Nanobody designs against a plasmid stabilization protein

A phenylalanine at the start of a short helix marks this site on a plasmid stabilization protein from Bacteroidota. On one side runs the protein's N-terminal strand, and nearby lies a longer helix with both charged and nonpolar side chains.

Target: MQIEVYSSFVRDSKKLPATIKVDIAEAISLMQTAKTFSDIPRVKAMQGGKKAKNAYRMRIADYRICFFFRNENIELVRVLPRKEVYKVFP

Starting nanobody: QVQLVESGGGLVQAGGSLRLSCTASGRTFSFFLMAWFRQAPGKEREFLATVFVEDNDTYYMDSVKGRFTISRDKGKNTVYLQMDSLKPEDTAVYYCTAIAINTKRSAYWGQGTQVTVSS

This is the structural model for those sequences.
């Protein structure tokens, strides 16, 4: 699968513990090598109607990778503690 | 457009070492990460190691931790994989990859380089 990384994702990733950064690297590797979107594990659609269209989260321990999937492209926007996700994403 | 070119593959005896290189060329972007994968015959691509470009943090999968070292040369957009204590099961095509910041479709792959470890 193809990927776009937003500056906001880069900023979020700098703040994370080393163990979570390992898990992010592995998660991105799964996205890069996935043949279809459904092959990506631990993904759930965001709730919230139109605002949450094409919005997803991937579980990484107590964190979530928050992304859009559209036009066969994964757009990595945020990586947040699970309790913060719906406050700021989408 | 970015092109990744790998080099340094070849035939080596078990217990030996190889150093792989991968150079990014073309239009310059800021990279988020650079990484190495491998694919053995009949198997899926296996993620091995990554470097986060801005802070140079490196991370390894357990299969290669302690034997392989990822590094980069900031000035040349080059990433390396030093492979020590090679085993026949390390035989695979090795792929370099890079992901750029704020660039659509930015998961770039190299062509792959063959590493063959004989007993």
């Amino acid at each position: 699968m193809q990927i776009e990384v937003y500056s906001s994702f880069v900023r979020d990733s700098k703040k994370l513990p080393a163990t979570i950064k390992v898990d992010i690297a592995e998660a991105i590797s799964l996205m890069q090598t996935a043949k279809t979107f459904s092959d990506i594990p631990r993904v759930k659609a965001m709730q919230g109607g139109k605002k949450a269209k094409n919005a997803y989260r991937m579980r990484i321990a107590d964190y979530r990778i928050c992304f859009f999937f559209r036009n066969e492209n994964i757009e990595l926007v945020r990586v947040l503690p699970r309790k913060e996700v719906y406050k700021v994403f989408p | 457009q970015v092109q990744l070119v790998e080099s340094g593959g070849g035939l080596v005896q078990a217990g030996g070492s190889l150093r792989l290189s991968c150079t990014a060329s073309g239009r310059t972007f800021s990279f988020f990460l650079m990484a190495w994968f491998r694919q053995a015959p009949g198997k899926e691509r296996e993620f091995l190691a990554t470097v986060f470009v801005e802070d140079n943090d490196t991370y390894y999968m357990d299969s290669v931790k302690g034997r392989f070292t990822i590094s980069r040369d900031k000035g040349k957009n080059t990433v390396y994989l030093q492979m020590d204590s090679l085993k026949p099961e390390d035989t695979a095509v090795y792929y370099c990859t890079a992901i750029a910041i704020n660039t659509k479709r930015s998961a770039y792959w190299g062509q792959g380089t063959q590493v063959t470890v004989s007993s």

All structures and binding effects here come from computation, not experiment. Numbering is sequential along each chain, with no antibody scheme. Each design is compared with the template, the best sequence up to that point, and every replacement is in the nanobody.

1. Phe32Tyr changes a CDR1 ring that rests against target Val5, Phe9, Val10, Ser13 and Ile28, and Ala107Leu changes a CDR3 residue whose backbone hydrogen-bonds to target Gln2. The pair is predicted to strengthen binding and becomes the template. Tyrosine gives up Ile28 but hydrogen-bonds to Ser13, while leucine reaches target Gln32. Either addition could explain the gain.

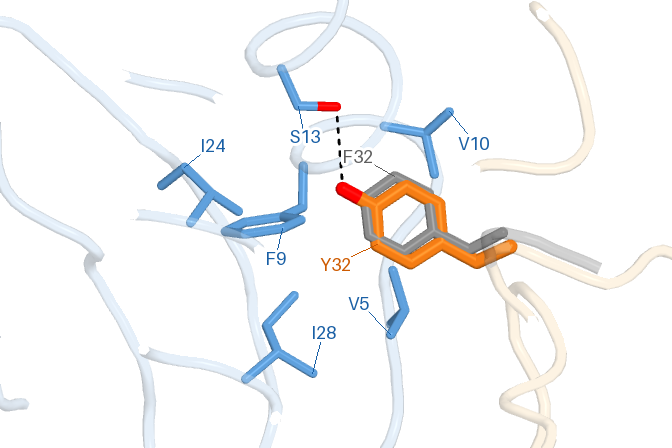
Phe32Tyr among target Val5, Phe9, Val10 and Ser13, with the old side chain gray, the new one orange and target residues blue. In every panel, a dashed line is a polar contact in that particular model; the text follows the consensus of the predictions, so the two can differ.

2. Ala100Ile and Ser106Ile both fall in CDR3, where the alanine grazes target Val5 and the serine hydrogen-bonds to target Gln2 and Ile3, pairing backbone to backbone with the latter. Binding is predicted to weaken sharply. Ile100 adds nothing, and Ile106 loses the serine's bonds. A branched side chain may keep the loop from lying against the strand.

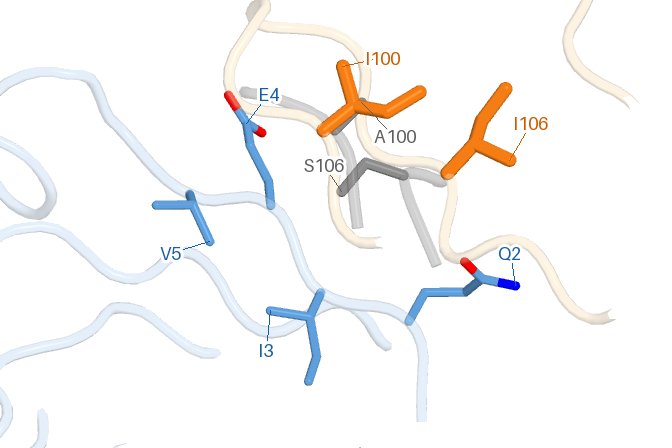
Ser106Ile and Ala100Ile beside target Gln2, Ile3, Glu4 and Val5.

3. Ile99Leu alters a CDR3 contact with target Ile3 and Gln32, and Lys104Pro one with target Glu4. Little change is expected, so the template stays. Leucine trades Gln32 for target Val5, and proline still meets Glu4, apparently an even exchange.

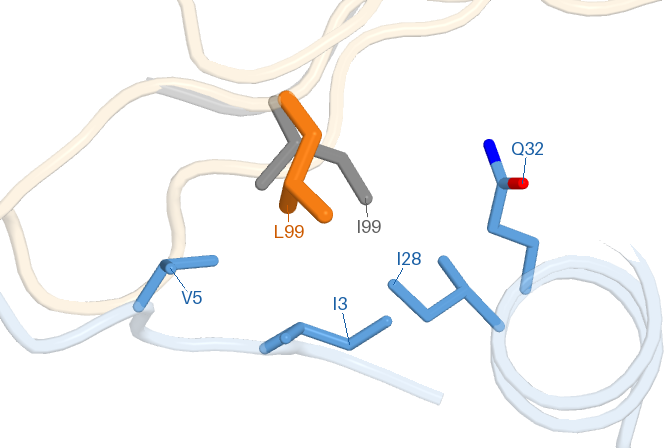
Ile99Leu near target Ile3, Val5, Ile28 and Gln32.

4. Phe52Lys replaces a CDR2 ring lying on target Ala25, while Arg105Tyr replaces a CDR3 side chain lying on target Gln2. This is expected to hurt badly, and no reliable binding pose emerges. Repulsion between the new lysine and nearby target Lys21 is plausible, but there are no contacts to check it against.

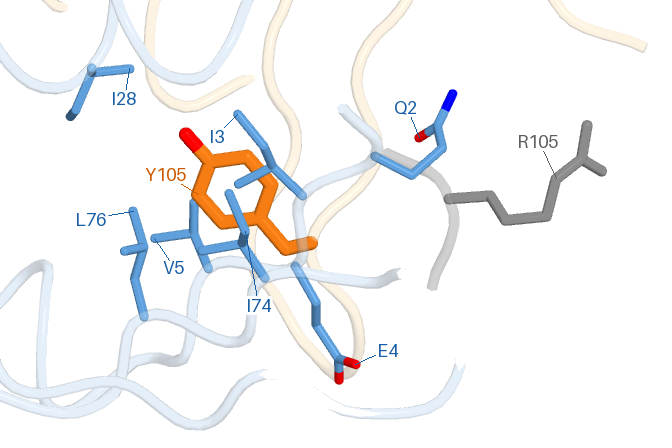
Arg105Tyr laid onto the earlier design's pose, with target Gln2, Ile3, Glu4 and Val5.

5. Ala100Trp enlarges the residue skimming target Val5. Asn102Ile removes a CDR3 amide at a position that pairs with the Val5 backbone and hydrogen-bonds to target Ser7. Together they are predicted to impair binding severely. Tryptophan finds no new partner, Ile102 keeps the pairing but cannot make the Ser7 bonds, and binder residues 106 and 107 lose their backbone bonds to target Gln2. Lost polar contacts and added bulk may both contribute.

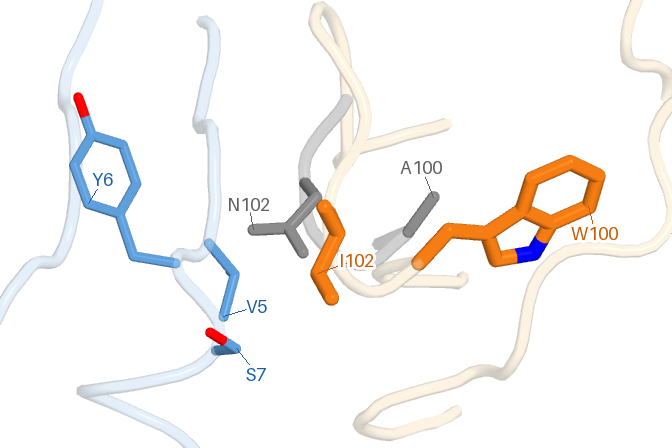
Asn102Ile and Ala100Trp with target Val5, Tyr6 and Ser7.

6. Asp57Gln neutralizes a CDR2 salt bridge to target Lys21, and Arg105Asn shortens the side chain against target Gln2. A large loss of binding is predicted. Glutamine still hydrogen-bonds to Lys21, but Asn105 hardly reaches the target, and the next two binder residues again lose their backbone bonds to Gln2. A loosened CDR3 may be the cause.

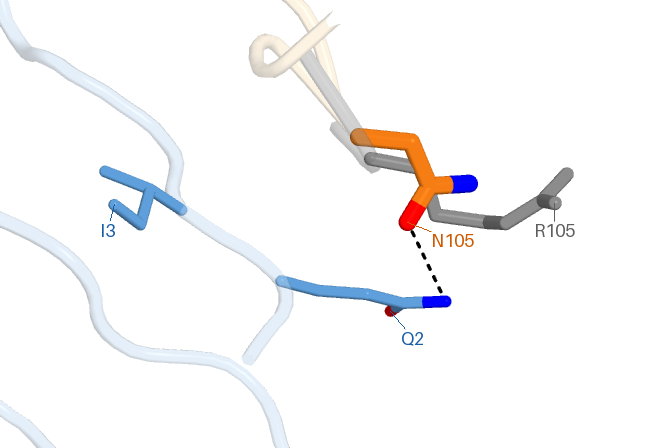
Arg105Asn beside target Gln2 and Ile3.

7. Tyr59Leu changes a CDR2 ring on target Lys21 and Val22, and Ser106Asn changes the residue paired with target Ile3. The combination is expected to hurt greatly. Leucine shifts to target Val22 and Ala25. Asn106 abandons Ile3 to bond with the backbone of target Val5, which binder Asn102 no longer pairs with. The amide seems to compete with the loop's own backbone.

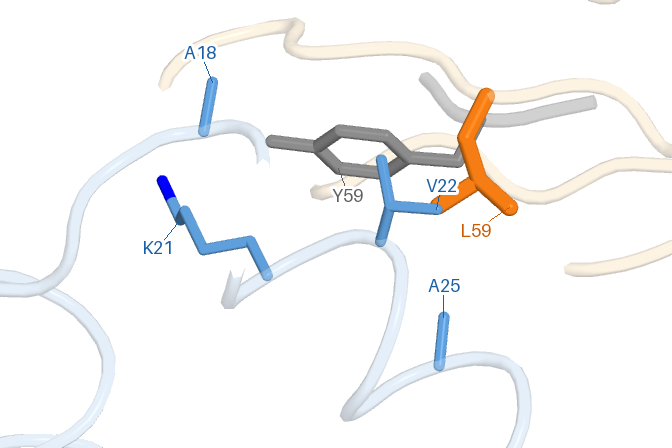
Tyr59Leu near target Ala18, Lys21, Val22 and Ala25.

8. Lys104Met alone takes the charge from the CDR3 side chain touching target Glu4. Predicted binding holds steady, and the template is kept. Methionine only brushes Glu4 and target Asn73, suggesting that the lysine contributes little despite its acidic neighbor.

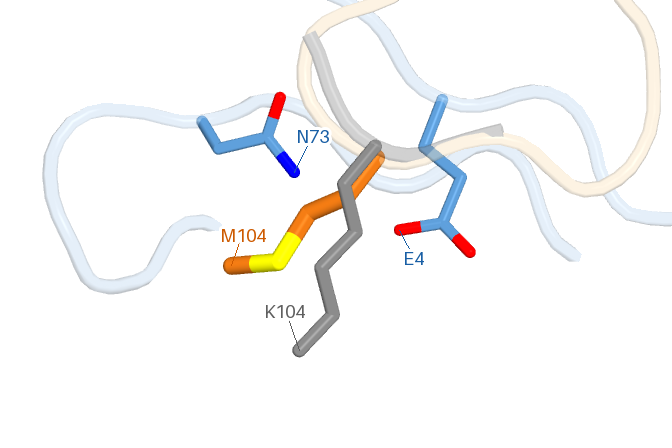
Lys104Met with target Glu4 and Asn73.

9. Thr103Val swaps a hydroxyl for a methyl at a CDR3 position only marginally in touch with target Ile3 and Glu4. It is predicted to improve binding and is carried forward. Valine is just as peripheral, and the only new contact is a distant one, between binder Tyr59 and target Ala25. The contacts do not explain this gain.

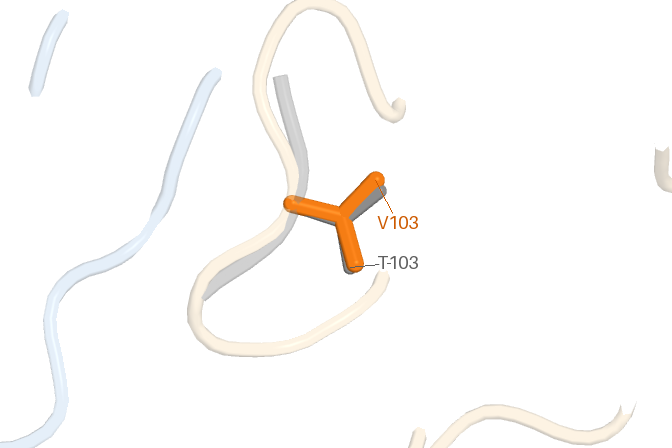
Thr103Val, with no target residue close enough to be drawn.

10. Arg105Tyr returns, now with Ser106Gly. In this template the arginine touches target Gln2 and hydrogen-bonds to the backbone of target Asn71, while the serine bonds to Gln2 and target Ile3. The pair is expected to help and joins the template. Tyrosine keeps the arginine's contacts and adds target Asn73. Glycine retains the backbone bonds, and binder Leu107 now also pairs with Ile3 and packs against it. Dropping the side chain may let the loop settle closer, though the two replacements are not separated.

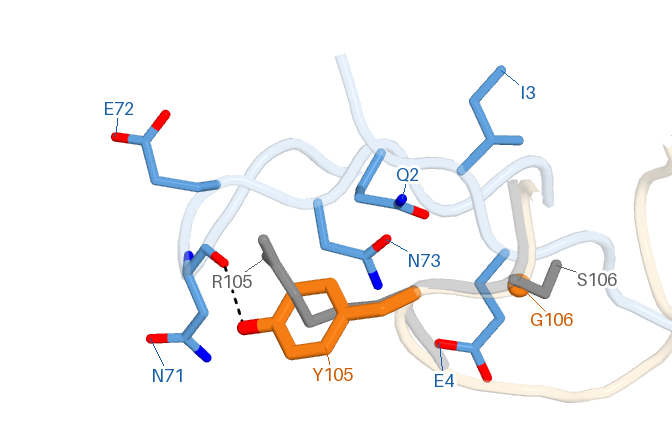
Arg105Tyr and Ser106Gly with target Gln2, Ile3, Asn71 and Asn73.

11. Gly106Asn puts a side chain back where the backbone bonds to target Gln2 and Ile3. This single replacement is predicted to weaken binding drastically. Asparagine still hydrogen-bonds to Ile3, but the backbone pairing disappears at both 106 and 107, along with the packing of binder Leu107 on Ile3. Read with designs 2 and 7, this suggests room for little more than serine.

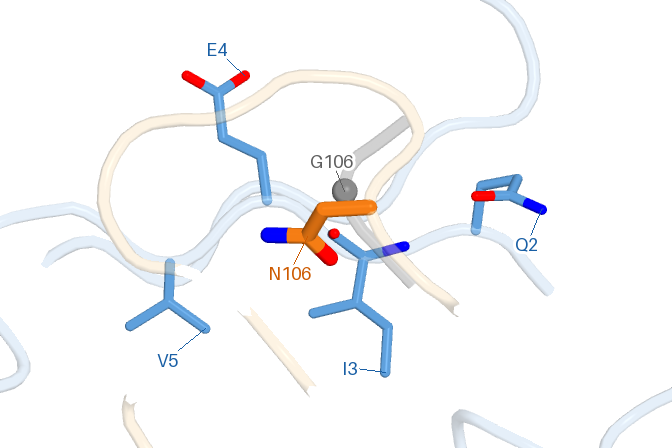
Gly106Asn against target Gln2, Ile3, Glu4 and Val5.

12. Val103Phe and Leu107Phe put rings into CDR3, where valine skims target Ile3 and Glu4, and leucine bonds to target Gln2 and Ile3 and packs against Ile3 and Gln32. The prediction is weaker binding. Both rings keep their predecessors' contacts, but binder Gly106 loses its bond to Gln2, perhaps because the extra bulk nudges the loop.

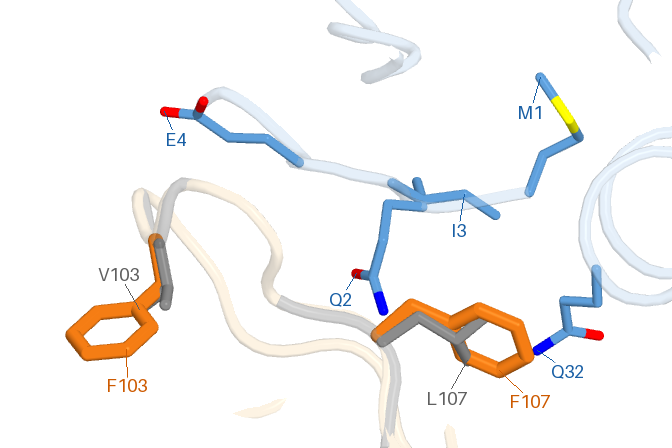
Leu107Phe and Val103Phe near target Gln2, Ile3, Glu4 and Gln32.

13. Tyr59Phe trims the ring on target Lys21 and Val22, and Ile101Val trims the CDR3 contact with target Val10. They are expected neither to help nor to hurt, and are not kept. Both preserve their contacts, so the missing hydroxyl and methyl appear dispensable.

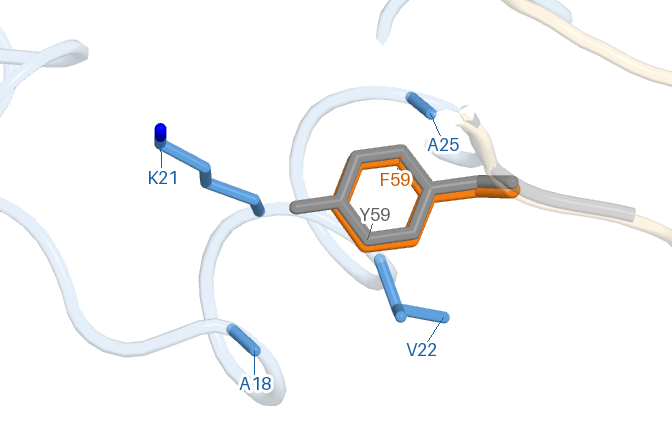
Tyr59Phe with target Ala18, Lys21, Val22 and Ala25.

14. Tyr32Phe removes the hydroxyl bonded to target Ser13, while Leu107Asp puts a charge where leucine meets target Ile3 and Gln32. This design is predicted to impair binding. Phenylalanine stays in place without the hydrogen bond. Aspartate still pairs with Ile3 but loses Gln32, and binder Gly106 lets go of target Gln2. Both gains of design 1 are undone, so their shares remain unknown.

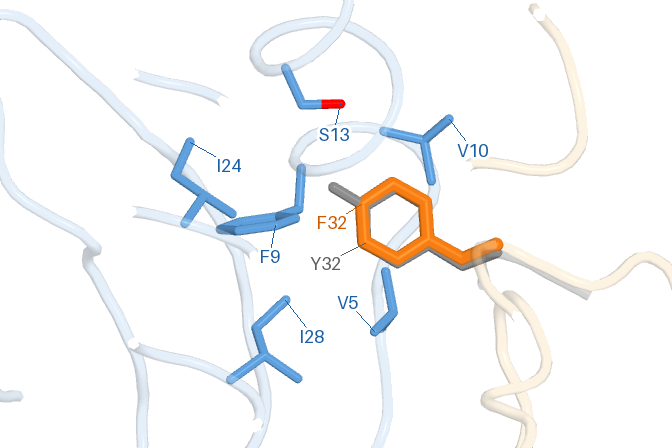
Tyr32Phe among target Val5, Phe9, Val10 and Ser13.

15. Asp57Gly deletes the side chain that forms a salt bridge with target Lys21. Predicted binding is essentially unchanged, and the template stands. Glycine makes no lasting contact, but binder Asp55 still engages Lys21 and may suffice. That shifts suspicion in design 6 toward Arg105Asn.

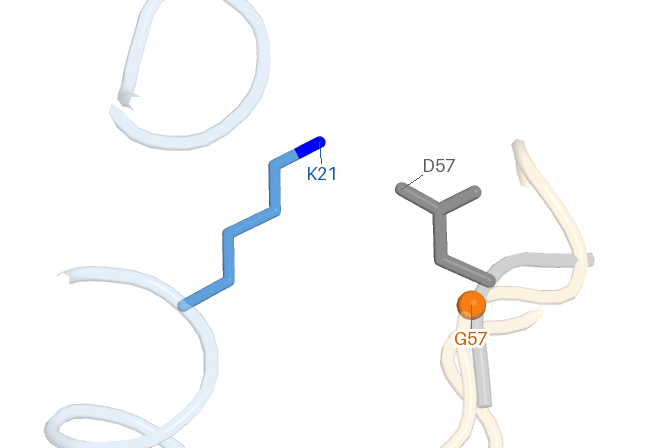
Asp57Gly beside target Lys21.

16. Asp57Trp exchanges the same salt bridge for a large ring. The expected effect is negligible, and the replacement is dropped. Tryptophan spreads over target Ala18, Lys21 and Val22, while binder Tyr59 moves from Lys21 to target Glu26. This position seems indifferent to size.

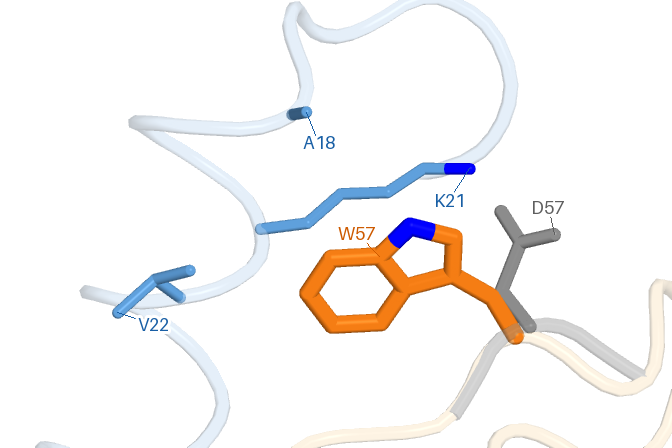
Asp57Trp with target Ala18, Lys21 and Val22.

17. Phe52Ile takes away the ring resting on target Ala25. Binding is predicted to stay about level, leaving the template in place. Isoleucine has no stable contact, and binder Tyr32, Glu54 and Asp55 lose interactions with target Ser13, Lys14 and Lys21, respectively. That so much can go suggests these contacts carry little weight.

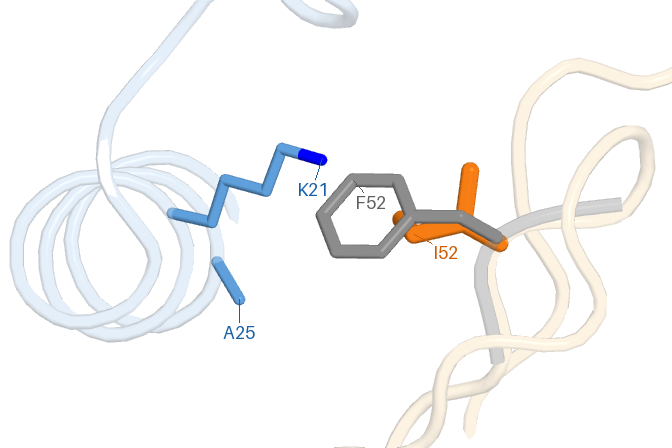
Phe52Ile near target Lys21 and Ala25.

18. Tyr105Arg reverts the residue touching target Gln2, Asn71 and Asn73, and Leu107Met changes the one against target Ile3 and Gln32. No appreciable difference is expected, and neither is retained. Arginine keeps only Gln2, while methionine holds Gln2 and Gln32 but loses Ile3. This hints, without proving it, that glycine mattered more than tyrosine in design 10.

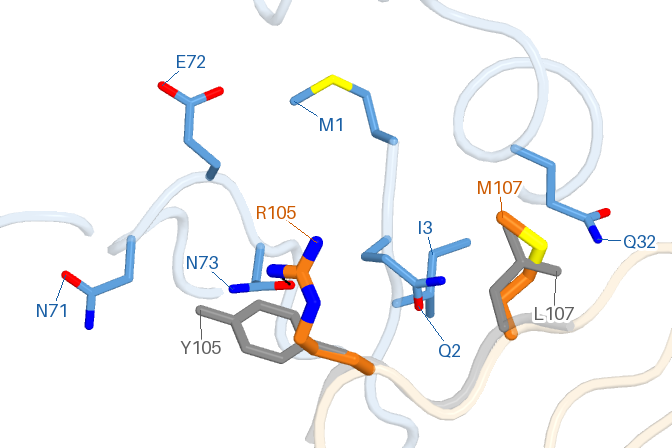
Tyr105Arg and Leu107Met with target Gln2, Ile3, Gln32, Asn71 and Asn73.

19. Phe52Trp enlarges the ring on target Ala25. The predicted effect is neutral, so the template remains. Tryptophan adds target Lys21, while binder Tyr59 turns from Lys21 to target Glu26 and binder Glu54 loses its packing on target Lys14. With isoleucine and tryptophan both tolerated here, and Tyr105 accepted in another context, the lysine's charge is the likelier problem in design 4.

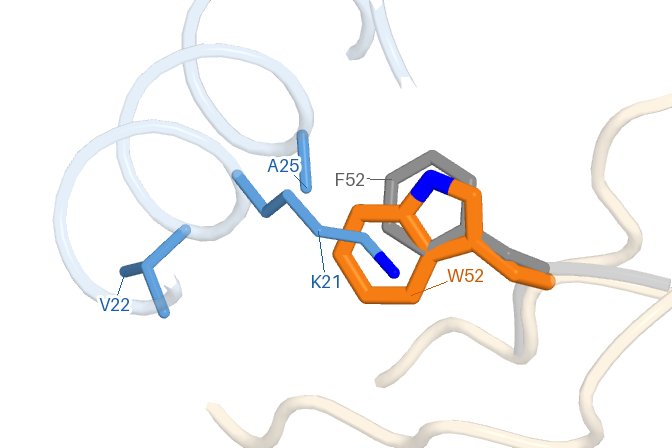
Phe52Trp with target Lys21, Val22 and Ala25.

Design 10 is the best overall, carrying Phe32Tyr, Thr103Val, Arg105Tyr, Ser106Gly and Ala107Leu. It is predicted to bind far more strongly than the starting nanobody, with a confidently modelled interface.

Final nanobody: QVQLVESGGGLVQAGGSLRLSCTASGRTFSFYLMAWFRQAPGKEREFLATVFVEDNDTYYMDSVKGRFTISRDKGKNTVYLQMDSLKPEDTAVYYCTAIAINVKYGLYWGQGTQVTVSS

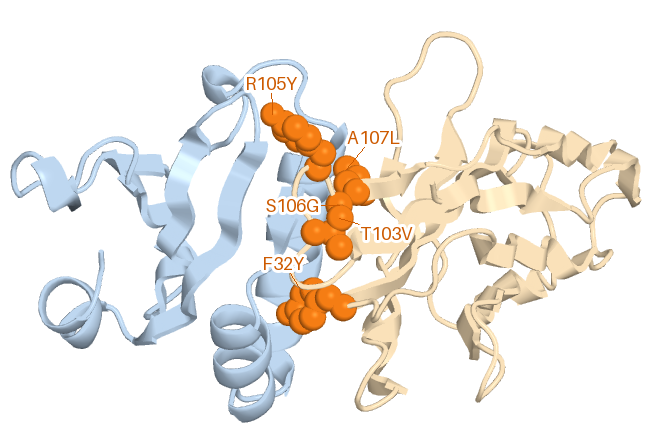
The final complex, with the target pale blue, the nanobody pale orange and side chains that differ from the start as orange spheres.

The predictions favor, above all, a CDR3 that lies snugly along the target's N-terminal strand, with binder residues 106 and 107 paired to target Ile3, and binder Asn102 bonded to target Val5 and Ser7. They favor glycine at 106, tyrosine or arginine at 105, valine at 103, and leucine or methionine at 107 to reach target Gln32. An aromatic at binder position 32 covers target Val5, Phe9 and Val10, with tyrosine in the best design. Framework Phe37, Phe47 and Trp109 cover the target's longer helix but were never varied. Binder positions 57 and 104 are permissive, as is 52 among the nonpolar residues tried.

The clearest thing to avoid is a side chain larger than serine at 106. Lysine at 52, bulk at 100, isoleucine at 102, leucine at 59, asparagine at 105, phenylalanine at 103, and phenylalanine or aspartate at 107 are also suspect, though each was tested only alongside another replacement.